Designing a helical minibinder against a HAMP domain-containing protein

Target sequence: SLVIGMRLAKRFIVPINFLAEAAKKISHGDLSARAYDNRIHSAEMSELLYNFNDMAQKLEVSVKNAHVWNAAIAHELRTPITVSYT

Starting binder sequence: DEEEEEEEEEERRKRLEELARKTTRKIVRNFAKALKDFIKKVAKKVAKAAKKGGKGDEEEAEAEVRQELKNVIALFGGFKHVAMGVIRKMAKKA

Predicted structure:
């Protein structure tokens, strides 16, 4: 029914569309774009939105202030987690 | 000479910034394409459930959408890993 379709769309489609629009803006050069949605979401959706915005912030900082970001990354790269991927 | 050294550092920083912008756009563009595909899959499942209208059909559609969302989360983990790796490489070259 319409109620079922609206409930599923609000829960899953709308938040992912915010994410897709933010990603599209970043891909066209707007590194400040973020995916904010103040609705109640599933735990999985909330985790995805948070992690995307966190990655976007780190990428923006890296681009705008490479030398400062390099120093911070060098400090972070001494952790075991970072070494496991290089 | 300090003036020449400062100009070379500024040019290096500018090139690093351009590389970071280009790499960021490419990574995020691929992720945006995956999200577009996810939206298409979810829209089909939602339309099917809305057409049938039963409680069991809604629960089945939600379970299928949750599985697709888990797949998108895993895919994003891969893109995040690549993005952090690129940032790490830029730090080493600077």
């Amino acid at each position: 029914s319409l109620v079922i379709g609206m409930r599923l769309a609000k829960r899953f489609i709308v938040p992912i569309n915010f994410l897709a629009e933010a990603a599209k803006k970043i891909s066209h050069g707007d590194l400040s774009a973020r995916a904010y949605d103040n609705r109640i979401h599933s735990a999985e959706m909330s985790e995805l939105l948070y992690n995307f915005n966190d990655m976007a912030q780190k990428l923006e900082v890296s681009v705008k202030n490479a030398h400062v970001w390099n120093a911070a990354i060098a400090h972070e790269l001494r952790t075991p987690i970072t070494v496991s991927y290089t | 000479d300090e003036e020449e050294e400062e100009e070379e550092e500024e040019e290096r920083r500018k090139r690093l910034e351009e590389l970071a912008r280009k790499t960021t756009r490419k990574i995020v563009r691929n992720f945006a394409k995956a999200l577009k595909d996810f939206i298409k899959k979810v829209a089909k499942k939602v339309a099917k459930a809305a057409k049938k209208g039963g409680k069991g059909d809604e629960e089945e559609a939600e379970a299928e959408v949750r599985q697709e969302l888990k797949n998108v989360i895993a895919l994003f983990g891969g893109f995040k890993h690549v993005a952090m790796g690129v940032i790490r490489k830029m730090a080493k070259k600077a």

The target is a HAMP domain-containing protein from Pseudomonadota, and this sequence may be just one domain of it. The site is mostly helical, running from S1 to G29 and L31 and again from E44 to R78, and it mixes hydrophobic side chains with polar and charged ones. The binder has 94 residues and two main helices. All structures and shifts in binding described here are computed, and none has been checked by experiment. Each variant is built on the current lead, the best design so far, and compared with it. At first this is the starting design, which the modelling cannot place on the target with confidence.

1. The first substitution is V65→L in the binder's second helix, where the valine has no reliable contacts because the starting pose is uncertain. Consider what the extra carbon does: it tends to leave predicted binding alone. L65 does settle against target F12, a natural partner for an aliphatic side chain, but that is apparently too little to matter. The starting design remains the lead.

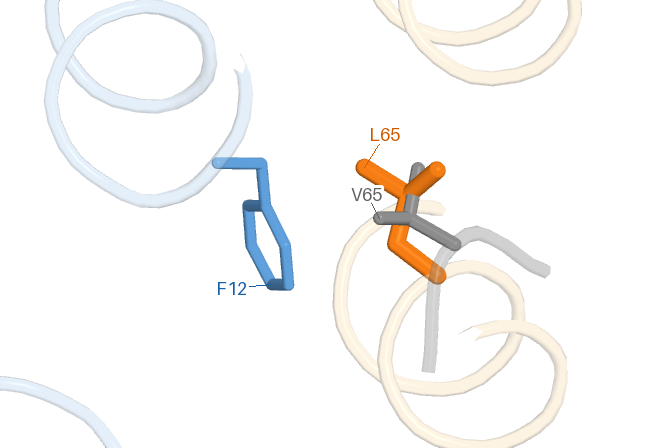
Binder V65→L beside target F12, with the old side chain in gray, the new one in orange and target residues in blue. Dashes in these pictures mark polar contacts in a single prediction; a bond that most other predictions lack is treated as absent in the text.

2. This variant combines E9→D and L35→E in the first helix with R66→Y in the second, none of them with a known partner on the target. The substitutions leave the design a weaker predicted binder, still without a trustworthy pose, and are dropped. Replacing leucine with a charge could spoil a hydrophobic helix face, but the three effects cannot be separated.

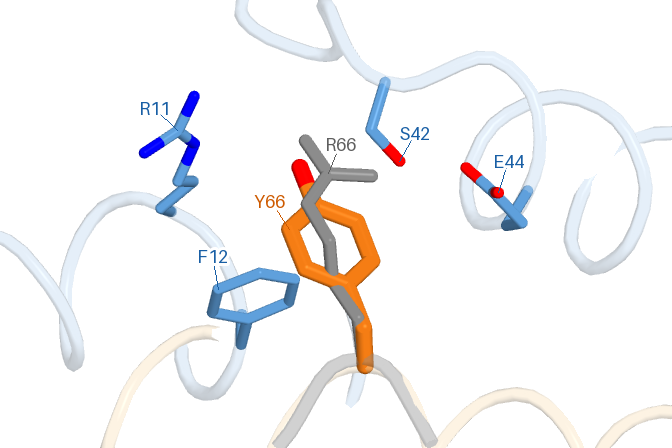
Binder R66→Y near target R11, F12, S42 and E44, with the old binder laid onto the new pose.

3. Next come E17→R and V42→R in the first helix and M90→W near the end of the second, again with no dependable contacts beforehand. The computed binding call is a loss, so the lead stays. The variant reverses one charge, adds another and introduces a bulky ring, but its placement is too uncertain to show which of these hurts.

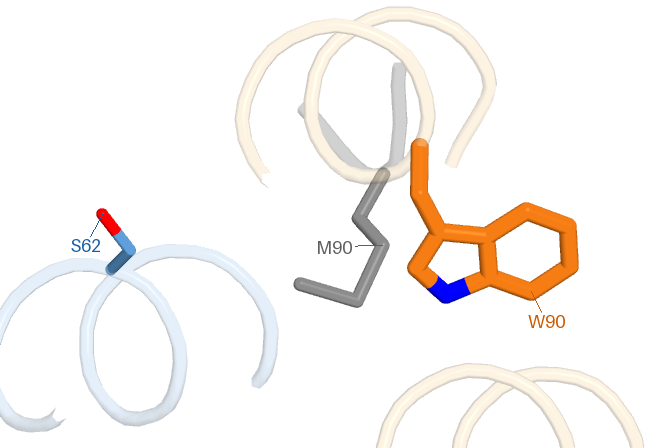
Binder M90→W near target S62.

4. V46→R alone exchanges a small hydrophobic residue of the first helix, so far without a defined contact, for a long, charged one. This tends to worsen predicted binding and is not kept. There is still no reliable pose to explain it, though a reasonable guess is that position 46 belongs to a nonpolar surface that accommodates arginine poorly.

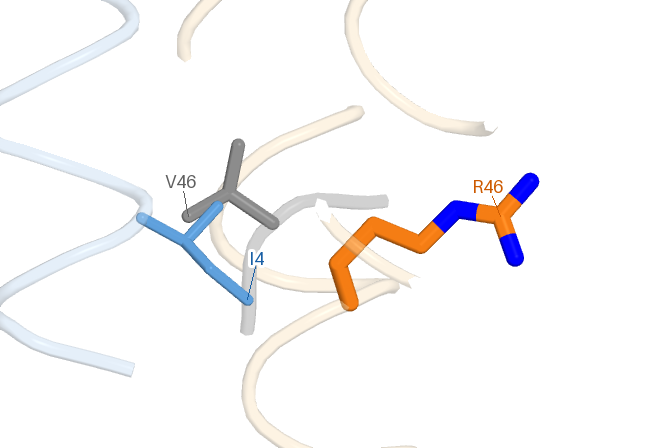
Binder V46→R near target I4, with the old binder laid onto the new pose.

5. Here F31→Y and V42→Q in the first helix accompany R88→K in the second, and none of the old residues has an established contact. The set leaves the binder weaker in the prediction, with its position unresolved, and is discarded. Both variants that make V42 polar have fared worse, which may reflect a need for hydrophobicity there, although each carries other substitutions.

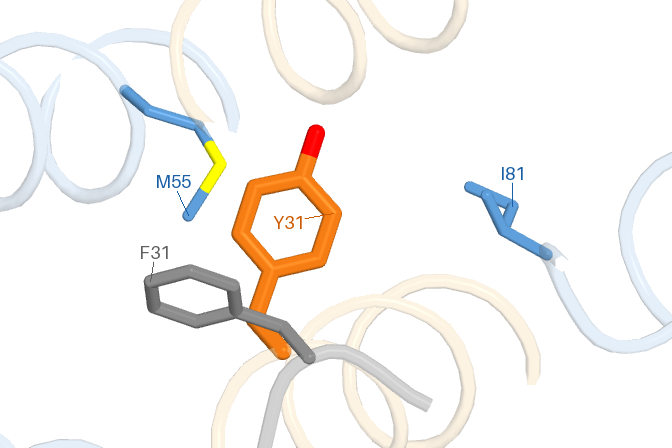
Binder F31→Y near target M55 and I81, with the old binder laid onto the new pose.

6. E62→R, R66→Q and L69→M fall on successive turns of the second helix, whose partners in the lead are unknown. The predicted call for this group is a loss. The substitutions rearrange the charges along one face, but no credible pose emerges to explain the result, and the starting design stands.

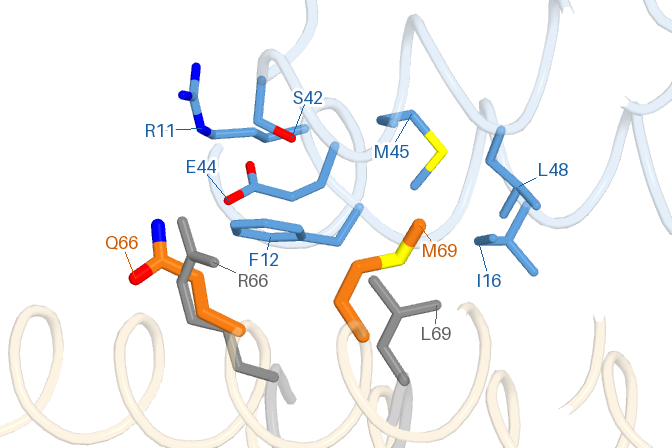
Binder L69→M and R66→Q near target R11, F12, E44, M45 and L48.

7. E2→P changes the binder's N-terminal tip and V28→F the middle of its first helix, and neither old residue has a contact we can trust. Together they improve predicted binding by a large margin, and the variant becomes the current lead. The binder now has a defined pose, with F28 nestled among target A23, I26, S27, F52, M55, A56 and L59. P2 makes no lasting contact. The likely explanation is that the ring fills a hydrophobic pocket too large for valine and anchors the helix, although the substitutions are not tested separately.

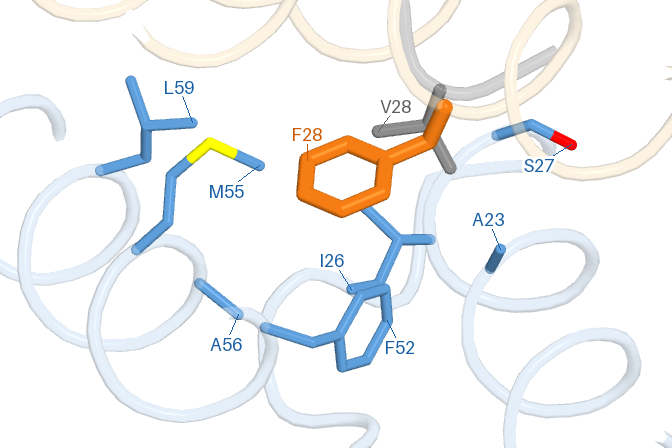
Binder V28→F among target A23, I26, S27, F52, M55, A56 and L59.

8. R13→Y replaces a first-helix arginine that rests against target N70. It leaves the design about as good a binder in the model. The tyrosine finds no steady partner, so the N70 contact disappears at little cost, suggesting that it is peripheral. The lead keeps R13.

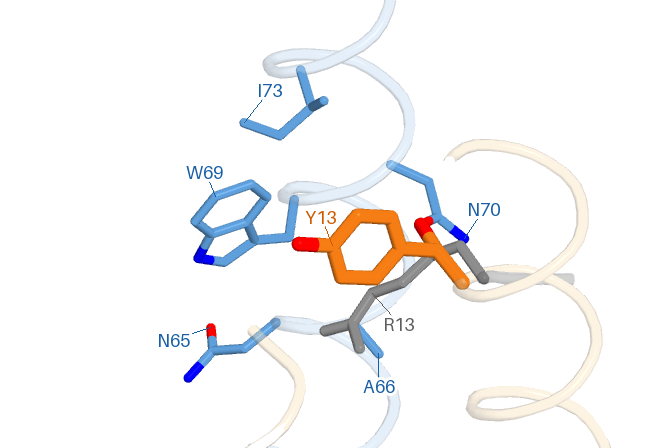
Binder R13→Y near target A66, W69, N70 and I73.

9. E6→H and A32→T both lie in the first helix, where E6 has no regular contact and A32 lies against target A23. The computed call is no change, and neither is adopted. H6 also goes without a partner, while T32 donates or accepts a hydrogen bond at the backbone of target K24. That bond may merely compensate for the alanine's packing and for the cost of stripping water from a hydroxyl.

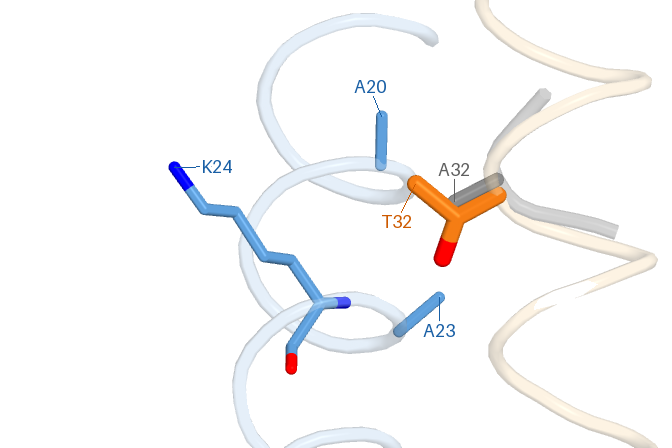
Binder A32→T near target A20, A23 and K24.

10. Consider E6→S, a single substitution at that same unengaged glutamate, which tends to leave modelled binding where it is. Serine makes no consistent contact either. With glutamate, histidine and serine all behaving alike, position 6 seems to lie outside the interface, and the lead is unchanged.

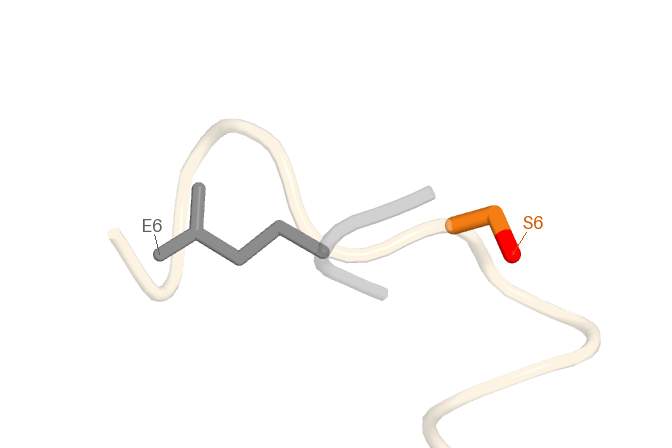
Binder E6→S with the old binder laid onto the new pose and no target residue close enough to draw.

11. This variant pairs E9→K with R66→K. E9 has no stable partner, whereas R66 in the second helix packs against target F12 and forms a salt bridge with E44, while sitting near the like charge of R11. The pair leaves predicted binding about equal and is not retained. K9 remains free, and K66 keeps both the F12 contact and the awkward proximity to R11 but loses the salt bridge. Elsewhere, binder A50 meets target S1. Either these changes offset each other or the bridge is worth little.

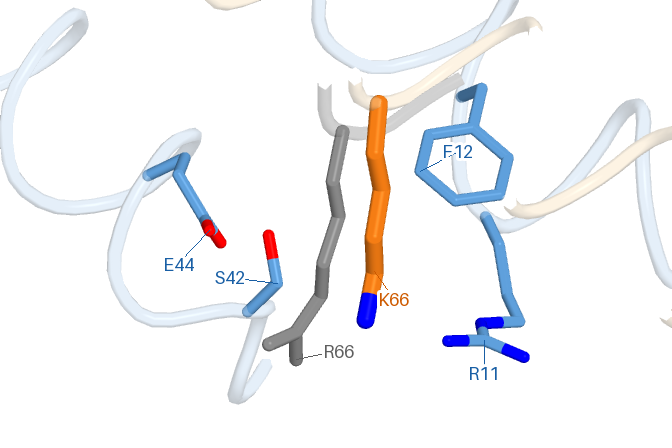
Binder R66→K near target R11, F12, S42 and E44.

12. E62→D shortens a second-helix side chain that pairs with target R11 and leans on F12. The predicted binding call is a gain, and D62 is carried into the new lead. Aspartate keeps both interactions, and further along the helix binder V72 now reaches target L48. The local contacts do not explain the improvement, but a shorter, less flexible side chain may hold the salt bridge more cheaply or let the helix seat differently.

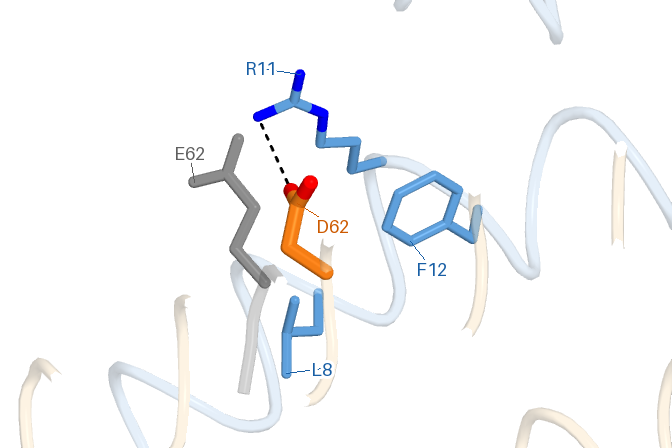
Binder E62→D near target L8, R11 and F12.

13. R25→L comes with D62→E, which restores the earlier glutamate. R25, in the first helix, packs against target S27 and hydrogen-bonds to its backbone, while D62 engages R11 and F12. The combination worsens predicted binding sharply and is rejected. L25 still touches S27 but cannot make the side-chain hydrogen bond, and E62 keeps the same partners. Binder E17 also loses its packing against target A66, and binder R66 and K70 lose theirs against E44. Undoing the previous gain probably explains part of the drop, and the missing hydrogen bond may add to it.

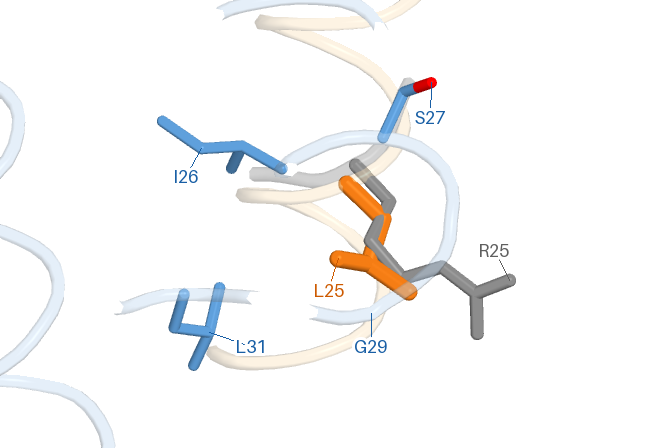
Binder R25→L near target I26, S27, G29 and L31, with the old binder laid onto the new pose.

14. K36→M removes a positive charge from the first helix where it lies close to target K24. It leaves the design an equally good binder by prediction, so the lead retains lysine. The methionine only grazes target N17 and A20. Presumably the repulsion is mild at this edge of the interface, and there is little surface for a hydrophobic replacement to bury.

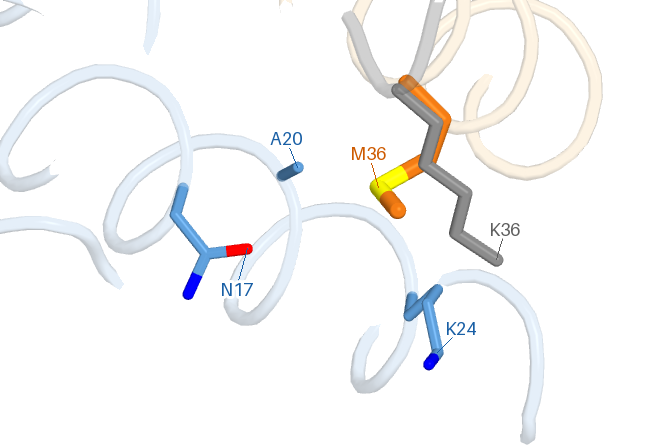
Binder K36→M near target N17, A20 and K24.

15. The substitutions here are L35→I and E58→M. L35, in the first helix, sits on target L19 and A20, and E58, early in the second, lies across I4 and L8 and forms a salt bridge with R7. The computed call is a large loss, and the lead is kept. I35 has the same neighbours as leucine, and M58 packs against I4, R7 and L8 without the charge pairing. Binder D62 gains packing on R11 and K36 moves clear of K24, without rescuing the variant. The lost salt bridge is the obvious suspect, though isoleucine's branch near the backbone may also fit poorly.

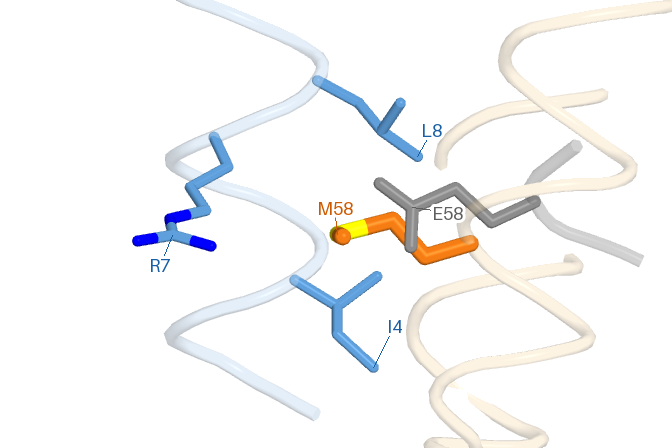
Binder E58→M near target I4, R7 and L8.

16. This variant combines E17→I, V65→I and R66→E. E17 touches target A66, V65 touches F12, and R66 lies against F12 and E44, attracted by E44 but close to the positive R11. The three together tend to improve predicted binding, and all are carried forward. I17 and I65 keep their partners with more hydrophobic surface. E66 stays on F12 and now forms a salt bridge with R11, at the price of sitting near the negative E44. Binder L35 gains target I16 and V86 gains L59, while T24 loses L59, L69 loses F12 and V72 loses L48. Better charge matching around R11 and added nonpolar packing are both plausible causes, and no substitution can be credited alone.

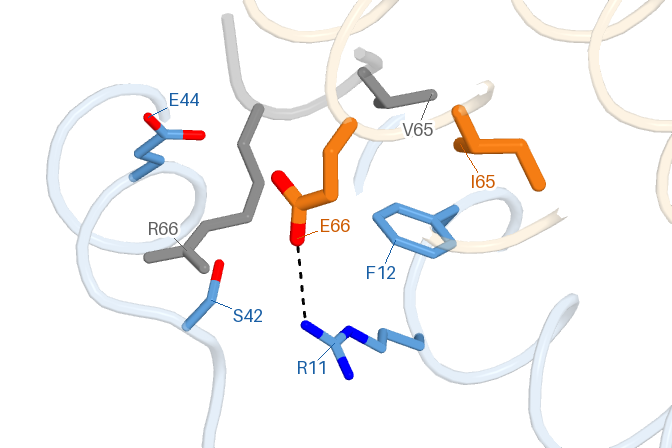
Binder R66→E and V65→I near target R11, F12, S42 and E44.

The best design overall is variant 16, which carries E2→P, E17→I, V28→F, E62→D, V65→I and R66→E. It has a confidently modelled interface and is predicted to bind far better than the start.

Final binder sequence: DPEEEEEEEEERRKRLIELARKTTRKIFRNFAKALKDFIKKVAKKVAKAAKKGGKGDEEEADAEIEQELKNVIALFGGFKHVAMGVIRKMAKKA

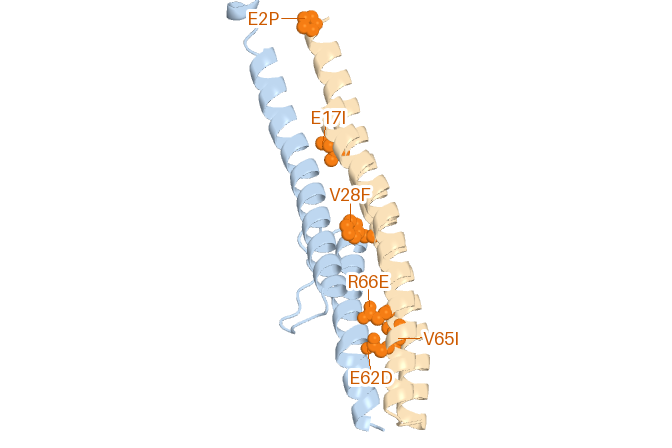
The whole final complex, with the target in pale blue, the binder in pale orange and side chains that differ from the start as orange spheres.

For this target, the predictions favor an aromatic anchor at binder position 28, in the pocket bounded by target A23, I26, F52, M55 and L59. Hydrophobic side chains extend the interface from there. In the first helix, binder F31 meets target F52, and L35, F38, I39, V42 and V46 follow the target surface from A20 back to G5. In the second, binder I65, L69, I73, F76, A83, V86 and I87 cover target F12 and the stretch from M45 to L59. Near target R7 and R11, the predictions favor acidic residues: glutamate at binder 58, aspartate over glutamate at 62 and, less certainly, glutamate at 66. Binder R25 is worth keeping beside target S27, while positions 6, 9, 13 and 36 appear more forgiving.

The modelling argues against arginine at binder position 46. On the weaker evidence of combined substitutions, it also discourages polar or charged residues at 35 and 42, a positive charge at 62, and trading the polar interactions of R25 or E58 for hydrophobic contact alone.